Engineer: The target is a bacterial Bro-N domain-containing protein.

Target sequence: MSNDIKLFEGNQIRSSWDNEKEEWYFSIVDIIGVLTDSKDSGAYWRKLKQRLKEEGSEVVTFCHVLKLKSPKDGKMYKTDVAS

Starting binder: SSEEEEEEEERELFKKLKENKAKIKKLHEEYERAAASSSSSSEEEEELMEELMKQLGKIIGISIADIAAFFKRQQRRQRERERQ

Backbone model:
């Protein structure tokens, strides 16, 4: 796997390419930053994810966890991703 | 030209994402308005919250799929250019 940062309309979207599956995985929190004006996209996603789990939403079923590099401090953190 | 097609696809994606961002904003405004007017009722508020979260999840899921598809096509085109 390789980690990469894509810029989209001035926003960073962290990505990772999985050579075995030949799939791109993207940080869900970063995508939420593109779709909302939330100042804390992590908090936004945590609340939304919990509600979606309670309702059995299909979105939660294709979420995964990968370690991605944080743009704030450069450390690797477990991050929800989707393809 | 291939470069012109990629630029048009990127512009179309940006347009879709801006539209979806506007829909999400409207859903949040609807929730805040409804929650303020029904602060004492828990069952009706929960049903509204469930419907709004369902619509939010759908829009976010569509946006993820559109972003993923765009970059997957770009990756495929880049690999083909490198082989030629």
């Amino acid at each position: 796997m390789s980690n990469d940062i894509k810029l989209f309309e001035g926003n960073q979207i962290r990505s990772s390419w999985d050579n075995e599956k030949e799939e791109w995985y993207f940080s869900i929190v970063d995508i939420i930053g593109v779709l909302t004006d939330s100042k804390d996209s992590g908090a936004y996603w945590r609340k939304l994810k919990q509600r979606l789990k309670e309702e059995g939403s299909e979105v939660v079923t294709f979420c995964h966890v990968l370690k991605l590099k944080s743009p704030k401090d450069g450390k690797m953190y477990k991050t929800d991703v989707a393809s | 030209s291939s470069e012109e097609e990629e630029e048009e696809e990127e512009r179309e994606l940006f347009k879709k994402l801006k539209e979806n961002k506007a829909k999400i904003k409207k859903l949040h405004e609807e929730y805040e308005r409804a929650a303020a007017s029904s602060s004492s009722s828990s069952e009706e508020e929960e049903e509204l919250m469930e419907e709004l979260m369902k619509q939010l999840g759908k829009i976010i899921g569509i946006s993820i799929a559109d972003i993923a598809a765009f970059f997957k096509r770009q990756q495929r085109r880049q690999r083909e250019r490198e082989r030629q």

All structures and binding effects here are computed predictions, not measurements.

In binder helix 1, Leu17 grazes target Val34 and Leu35, and Ile24 packs against target Leu35. Would p.Leu17Arg with p.Ile24Asn strengthen binding?

Analyst: No, predicted binding weakens sharply, and no reliable pose emerges. Polar side chains probably suit this hydrophobic patch poorly, though either mutation could be responsible. The starting binder remains the working design.

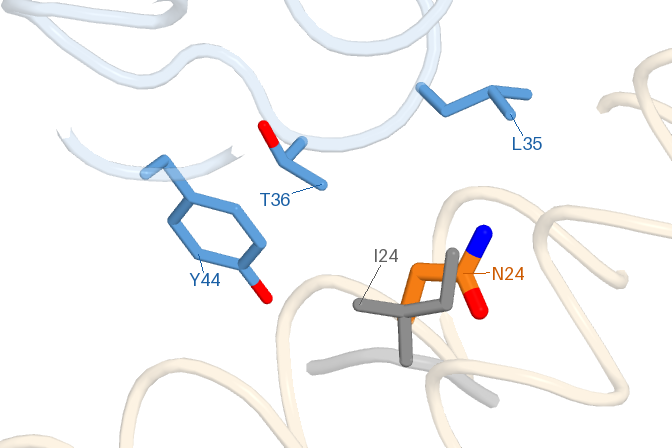
Binder p.Ile24Asn near target Leu35, Thr36 and Tyr44, with the old side chain gray, the new one orange and target residues blue. Only one of the repeated predictions is pictured each time, with dashes for its possible hydrogen bonds; some don't hold up in repeat predictions, and the text doesn't count them.

Engineer: In binder helix 2, Leu56 brushes target Tyr44 and Leu48, while Lys72 forms a salt bridge with target Glu23. What's the verdict on p.Leu56Val with p.Lys72Met?

Analyst: Favorable: stronger predicted binding. Val56 settles against target Tyr44, and Met72 against target Trp17 and Trp24. Closer nonpolar packing may explain the gain, though their contributions aren't separated. Both enter the working design.

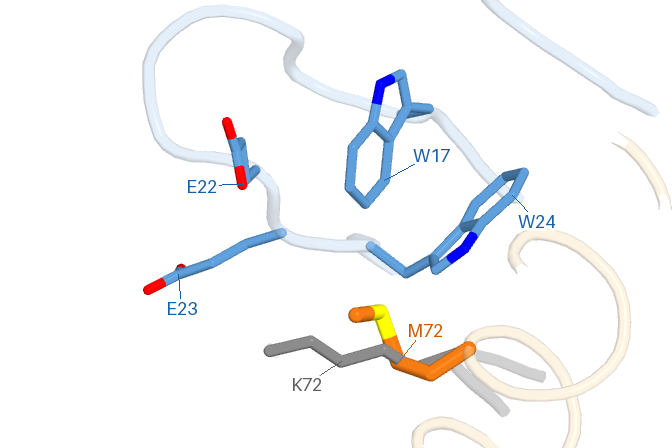
Binder p.Lys72Met near target Trp17, Glu23 and Trp24.

Engineer: Binder His28 packs and hydrogen-bonds with target Tyr44, and binder Ile60 rests on target Ile32. Is p.His28Asn with p.Ile60Arg likely to be harmful?

Analyst: Yes, the prediction is far worse, with no dependable pose. Asparagine lacks histidine's ring, and arginine brings charge to a hydrophobic surface; either could disrupt the fit.

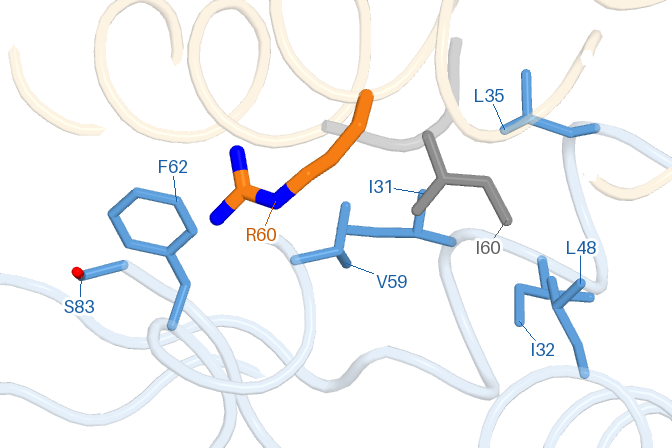
Binder p.Ile60Arg near target Ile31, Ile32 and Leu48.

Engineer: Binder Lys21 touches target Leu35 and pairs with target Asp37. Binder Glu46 pairs with target Arg51, and binder Ala68 contacts target Phe26. Do p.Lys21Thr, p.Glu46Ile and p.Ala68Met make a better or worse binder?

Analyst: A much worse one, as modelled. Thr21 hydrogen-bonds to the backbone of target Leu35, and Met68 reaches target Ser83, but both salt bridges vanish. The pose shifts, and binder Ile24 and His28 lose their packing. Lost charge pairing or extra bulk at 68 could be responsible.

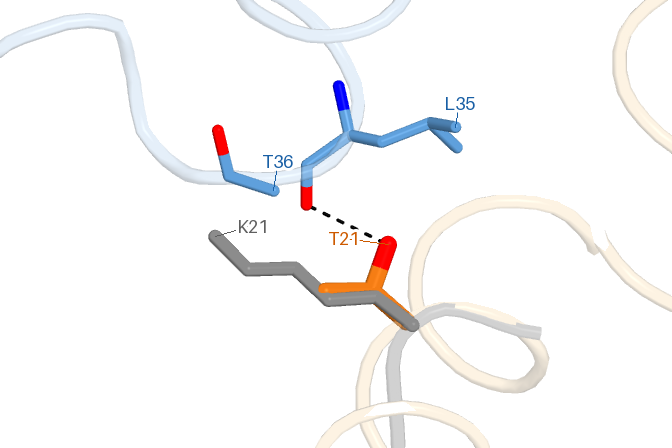
Binder p.Lys21Thr near target Leu35 and Thr36, with the old binder laid onto the new pose.

Engineer: Binder Met49 lies against target Arg51, and binder Arg79 skims target Trp17. Identify the impact of p.Met49Glu with p.Arg79Trp.

Analyst: Predicted binding is essentially unaffected. Glu49 forms salt bridges with target Lys47 and Arg51, and Trp79 packs on target Trp17. Binder Gln75 loses hold of target Trp24, perhaps offsetting those gains. Neither mutation is kept.

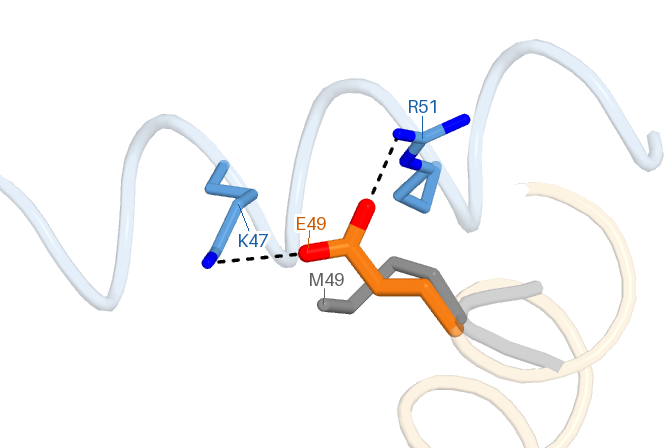
Binder p.Met49Glu near target Lys47 and Arg51.

Engineer: Binder Asn20 and Lys25 only graze target Leu35 and Asp37, respectively, while binder Ile67 packs on target Phe26 and Ile31. Should p.Asn20Asp with p.Lys25Asp and p.Ile67Lys be avoided?

Analyst: Yes, predicted binding drops steeply. Asp20 still grazes target Leu35, Asp25 has no lasting contact, and Lys67 lies among target Phe8, Ile13 and Phe26. Burying that charge is plausibly costly, though the aspartates may contribute.

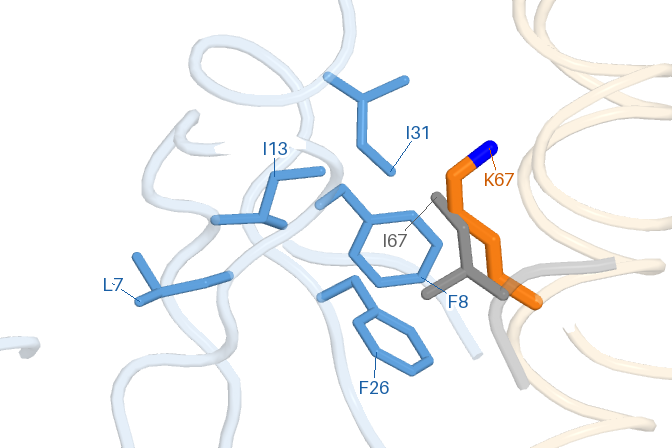
Binder p.Ile67Lys near target Phe8, Ile13, Phe26 and Ile31.

Engineer: Binder Phe71 contacts target Ile5, Trp24 and Phe26; binder Met72 contacts target Trp17 and Trp24. Would p.Phe71Lys with p.Met72Lys strengthen binding?

Analyst: No, it is predicted to stay about the same. Lys71 still packs on target Trp24 and Phe26, presumably through its hydrocarbon stem, while Lys72 makes only glancing contact. Met72 therefore looks dispensable.

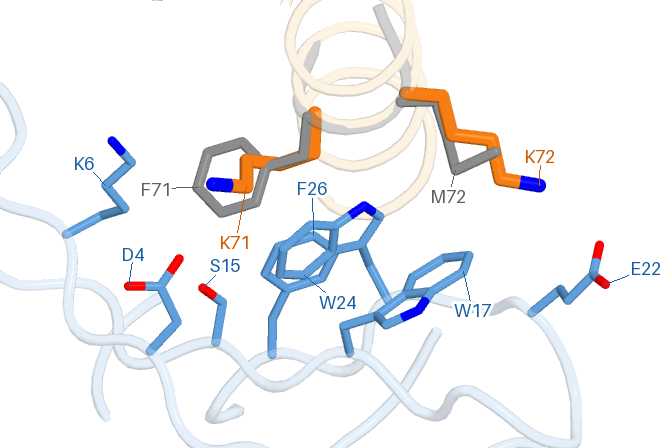
Binder p.Phe71Lys and p.Met72Lys near target Trp17, Trp24 and Phe26.

Engineer: Binder Met53 packs on target Lys47, Leu48 and Arg51, while binder Phe70 has no steady partner. What's the verdict on p.Met53Asp with p.Phe70Leu?

Analyst: Unfavorable: weaker predicted binding. Leu70 makes no steady contact either. Asp53 pairs with target Arg51 but sits near target Glu55, and binder Glu46 loses its own bridge to that arginine. Repulsion and competition may outweigh the new pairing.

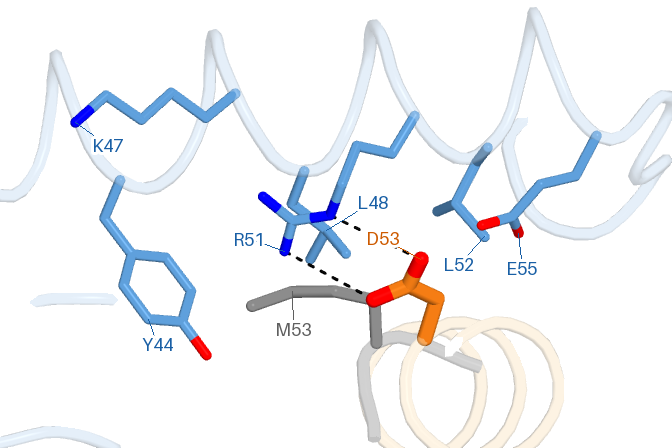
Binder p.Met53Asp near target Leu48, Arg51 and Glu55.

Engineer: Binder Glu46 bridges to target Arg51, binder Phe71 contacts target Ile5, Trp24 and Phe26, and binder Arg79 brushes target Trp17. Are p.Glu46Arg, p.Phe71Leu and p.Arg79Val likely to be harmful together?

Analyst: Yes, predicted binding is far weaker. Leu71 keeps the same partners, but Arg46 and Val79 engage nothing steadily, and packing by binder Ile60, Ile64 and Gln75 is lost. The charge reversal near target Arg51 is a plausible cause, though it isn't isolated.

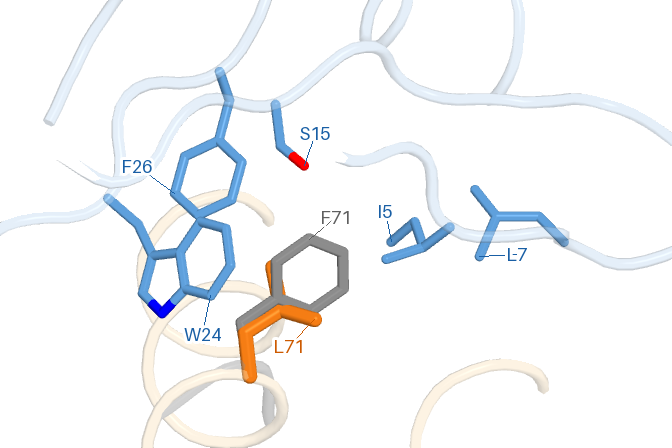
Binder p.Phe71Leu near target Ile5, Trp24 and Phe26.

Engineer: Binder Met49 rests on target Arg51, and binder Phe71 on target Ile5, Trp24 and Phe26. Does p.Met49Glu with p.Phe71Lys make a better or worse binder?

Analyst: Neither; the prediction stays comparable. Glu49 pairs with target Lys47 and Arg51, while Lys71 keeps both aromatic partners and pairs with target Asp4. These bridges may merely repay the cost of stripping water from the charges. The working design stands.

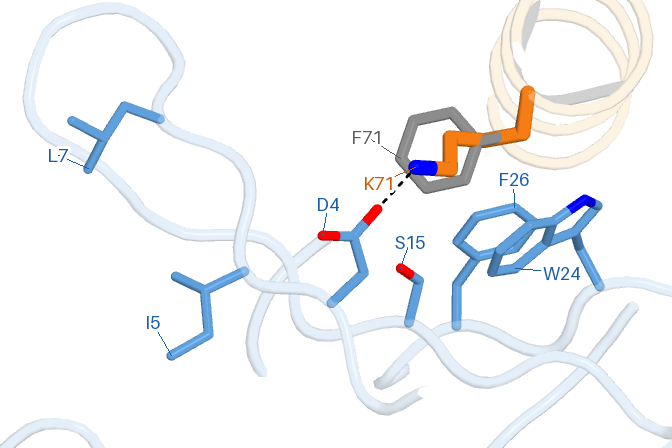
Binder p.Phe71Lys near target Asp4, Trp24 and Phe26.

Engineer: Binder Leu17 grazes target Val34 and Leu35, binder Glu50 sits near target Glu54 and Glu55, and binder Gly61 has no stable contact. Identify the impact of p.Leu17Met, p.Glu50Ala and p.Gly61Arg.

Analyst: Predicted binding strength increases. Met17 packs against target Val34 and Leu35, Ala50 removes a like-charge clash, and Arg61 lies on target Phe62. Less repulsion and added packing could both help. All three join the working design.

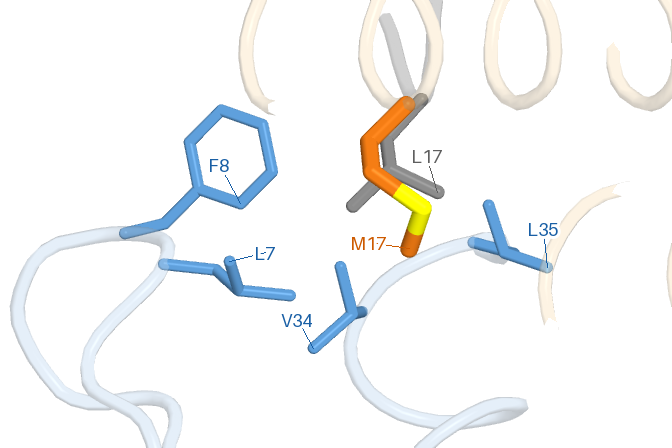
Binder p.Leu17Met near target Val34 and Leu35.

Engineer: Binder Val56 packs on target Tyr44, and binder Ala68 on target Phe26. Should p.Val56Ile with p.Ala68Leu be avoided?

Analyst: Yes, predicted binding falls sharply. Ile56 contacts target Leu48 instead, and Leu68 stays on target Phe26, while binder Ile64, Phe71 and Gln75 each lose an interaction. Both side chains grow, so crowding is plausible, as with the earlier methionine at 68.

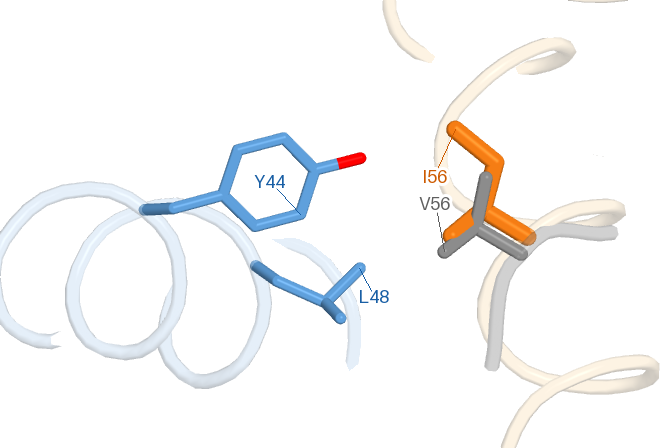
Binder p.Val56Ile near target Tyr44 and Leu48.

Engineer: Binder Met17 contacts target Val34 and Leu35; binder Met53 contacts target Lys47, Leu48 and Arg51. Would p.Met17Leu with p.Met53Ala strengthen binding?

Analyst: No, predicted binding barely changes. Leu17 packs on target Leu7 and Val34, and Ala53 retains only target Arg51. Neither methionine seems essential, which suggests the earlier aspartate at 53 was more a problem of charge than of lost bulk. Both methionines stay.

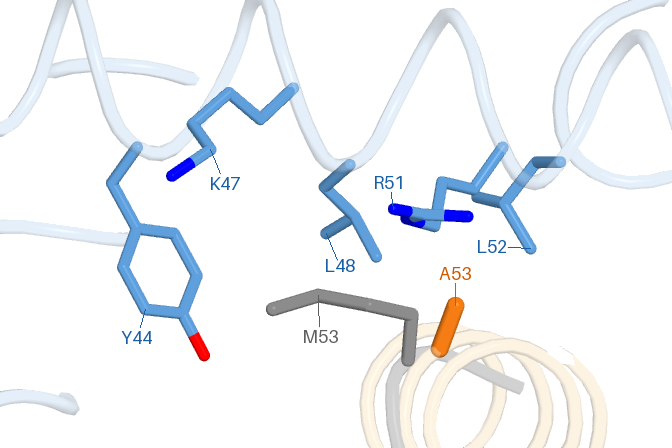
Binder p.Met53Ala near target Lys47, Leu48 and Arg51.

Engineer: Binder Phe14 packs on target Leu7, binder Lys54 skims target Leu52, and binder Ile60 rests on target Ile32. What's the verdict on p.Phe14His, p.Lys54Leu and p.Ile60Leu?

Analyst: Favorable: stronger predicted binding. His14 meets target Phe8 and Glu9, Leu54 meets target Glu55, and Leu60 nestles among target Ile28, Ile31 and Trp45. Leucine's branching may suit that hydrophobic pocket better, but credit belongs to the set, which the working design adopts.

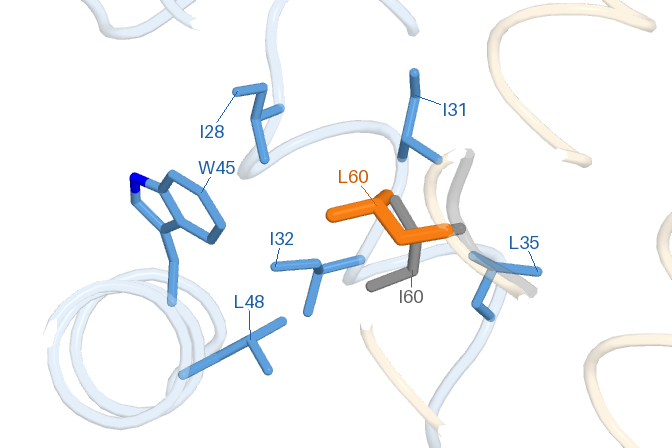
Binder p.Ile60Leu near target Ile28, Ile31, Ile32 and Trp45.

Engineer: Binder Lys21 touches target Leu35 and pairs with target Asp37. Binder Met72 packs on target Trp17 and Trp24, and binder Arg79 grazes that Trp17. Are p.Lys21Leu, p.Met72Arg and p.Arg79Lys likely to be harmful?

Analyst: No, they are predicted to be neutral together. Leu21 packs on target Leu35 and Thr36. Arg72 pairs with target Glu23 and hydrogen-bonds to the backbone of target Glu22, while Lys79 has no steady partner. Packing and polar contacts apparently trade evenly, and none of these is kept.

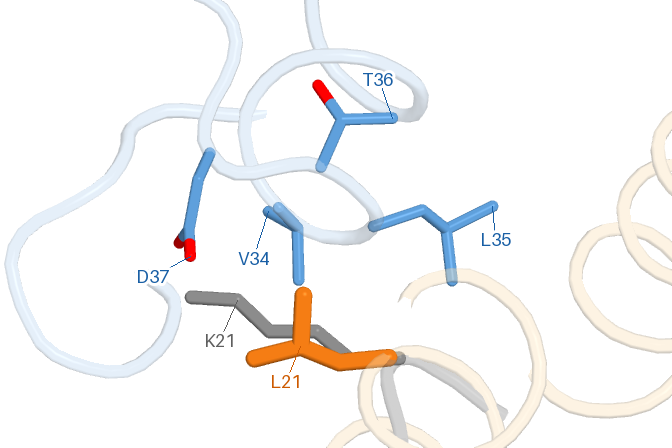
Binder p.Lys21Leu near target Leu35, Thr36 and Asp37.

Engineer: Binder Lys21 pairs with target Asp37 and, like binder Ser63, touches target Leu35. Binder Val56 packs on target Tyr44 and Leu48. Do p.Lys21Arg, p.Val56Asn and p.Ser63Met make a better or worse binder?

Analyst: A far worse one, by prediction. Arg21 switches its salt bridge to target Glu9, Asn56 hydrogen-bonds to target Tyr44, and Met63 stays on target Leu35. Binder Met49 and Leu60 lose packing. Polarity at 56 or bulk at 63 may unsettle the fit, but the contacts don't decide between them.

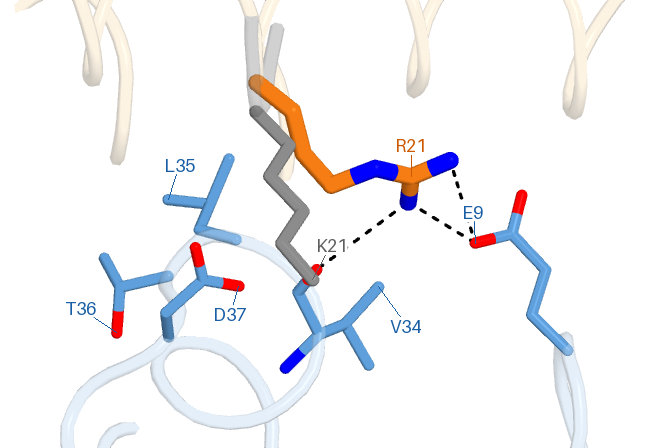
Binder p.Lys21Arg near target Glu9, Val34, Leu35 and Asp37.

Engineer: Which design is best overall?

Analyst: The working design, with p.Phe14His, p.Leu17Met, p.Glu50Ala, p.Lys54Leu, p.Leu56Val, p.Ile60Leu, p.Gly61Arg and p.Lys72Met. It is predicted to bind far better than the start, with a confidently modelled interface.

Its sequence: SSEEEEEEEERELHKKMKENKAKIKKLHEEYERAAASSSSSSEEEEELMAELMLQVGKILRISIADIAAFFMRQQRRQRERERQ

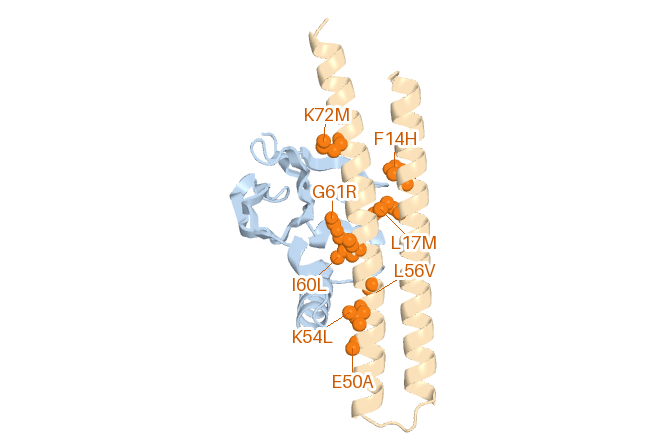
The whole final complex, target pale blue and binder pale orange, with side chains that differ from the start as orange spheres.

Engineer: What does this target want from a binder?

Analyst: The predictions favor closely fitted hydrophobic packing. In helix 1, that means nonpolar binder residues at 17 and 24 along target Val34 and Leu35, with binder His28 against target Tyr44. In helix 2, it means compact Val56 by target Tyr44 and Leu48, Leu60 among target Ile28, Ile31 and Trp45, and Ile67 and small Ala68 on target Phe26.

Around that core, they favor binder Glu46 opposite target Arg51, no acid at binder 50 or 53 near target Glu55, and binder Arg61 on target Phe62. Binder positions 49, 71 and 72 tolerate some charged residues, although extra salt bridges bring no clear predicted gain.

They argue against polar residues at binder 17, 24 and 56, positive charge at 46, 60 and 67, and extra bulk at 56, 63 and 68. Because every variant combines mutations, these single-position preferences remain inferences.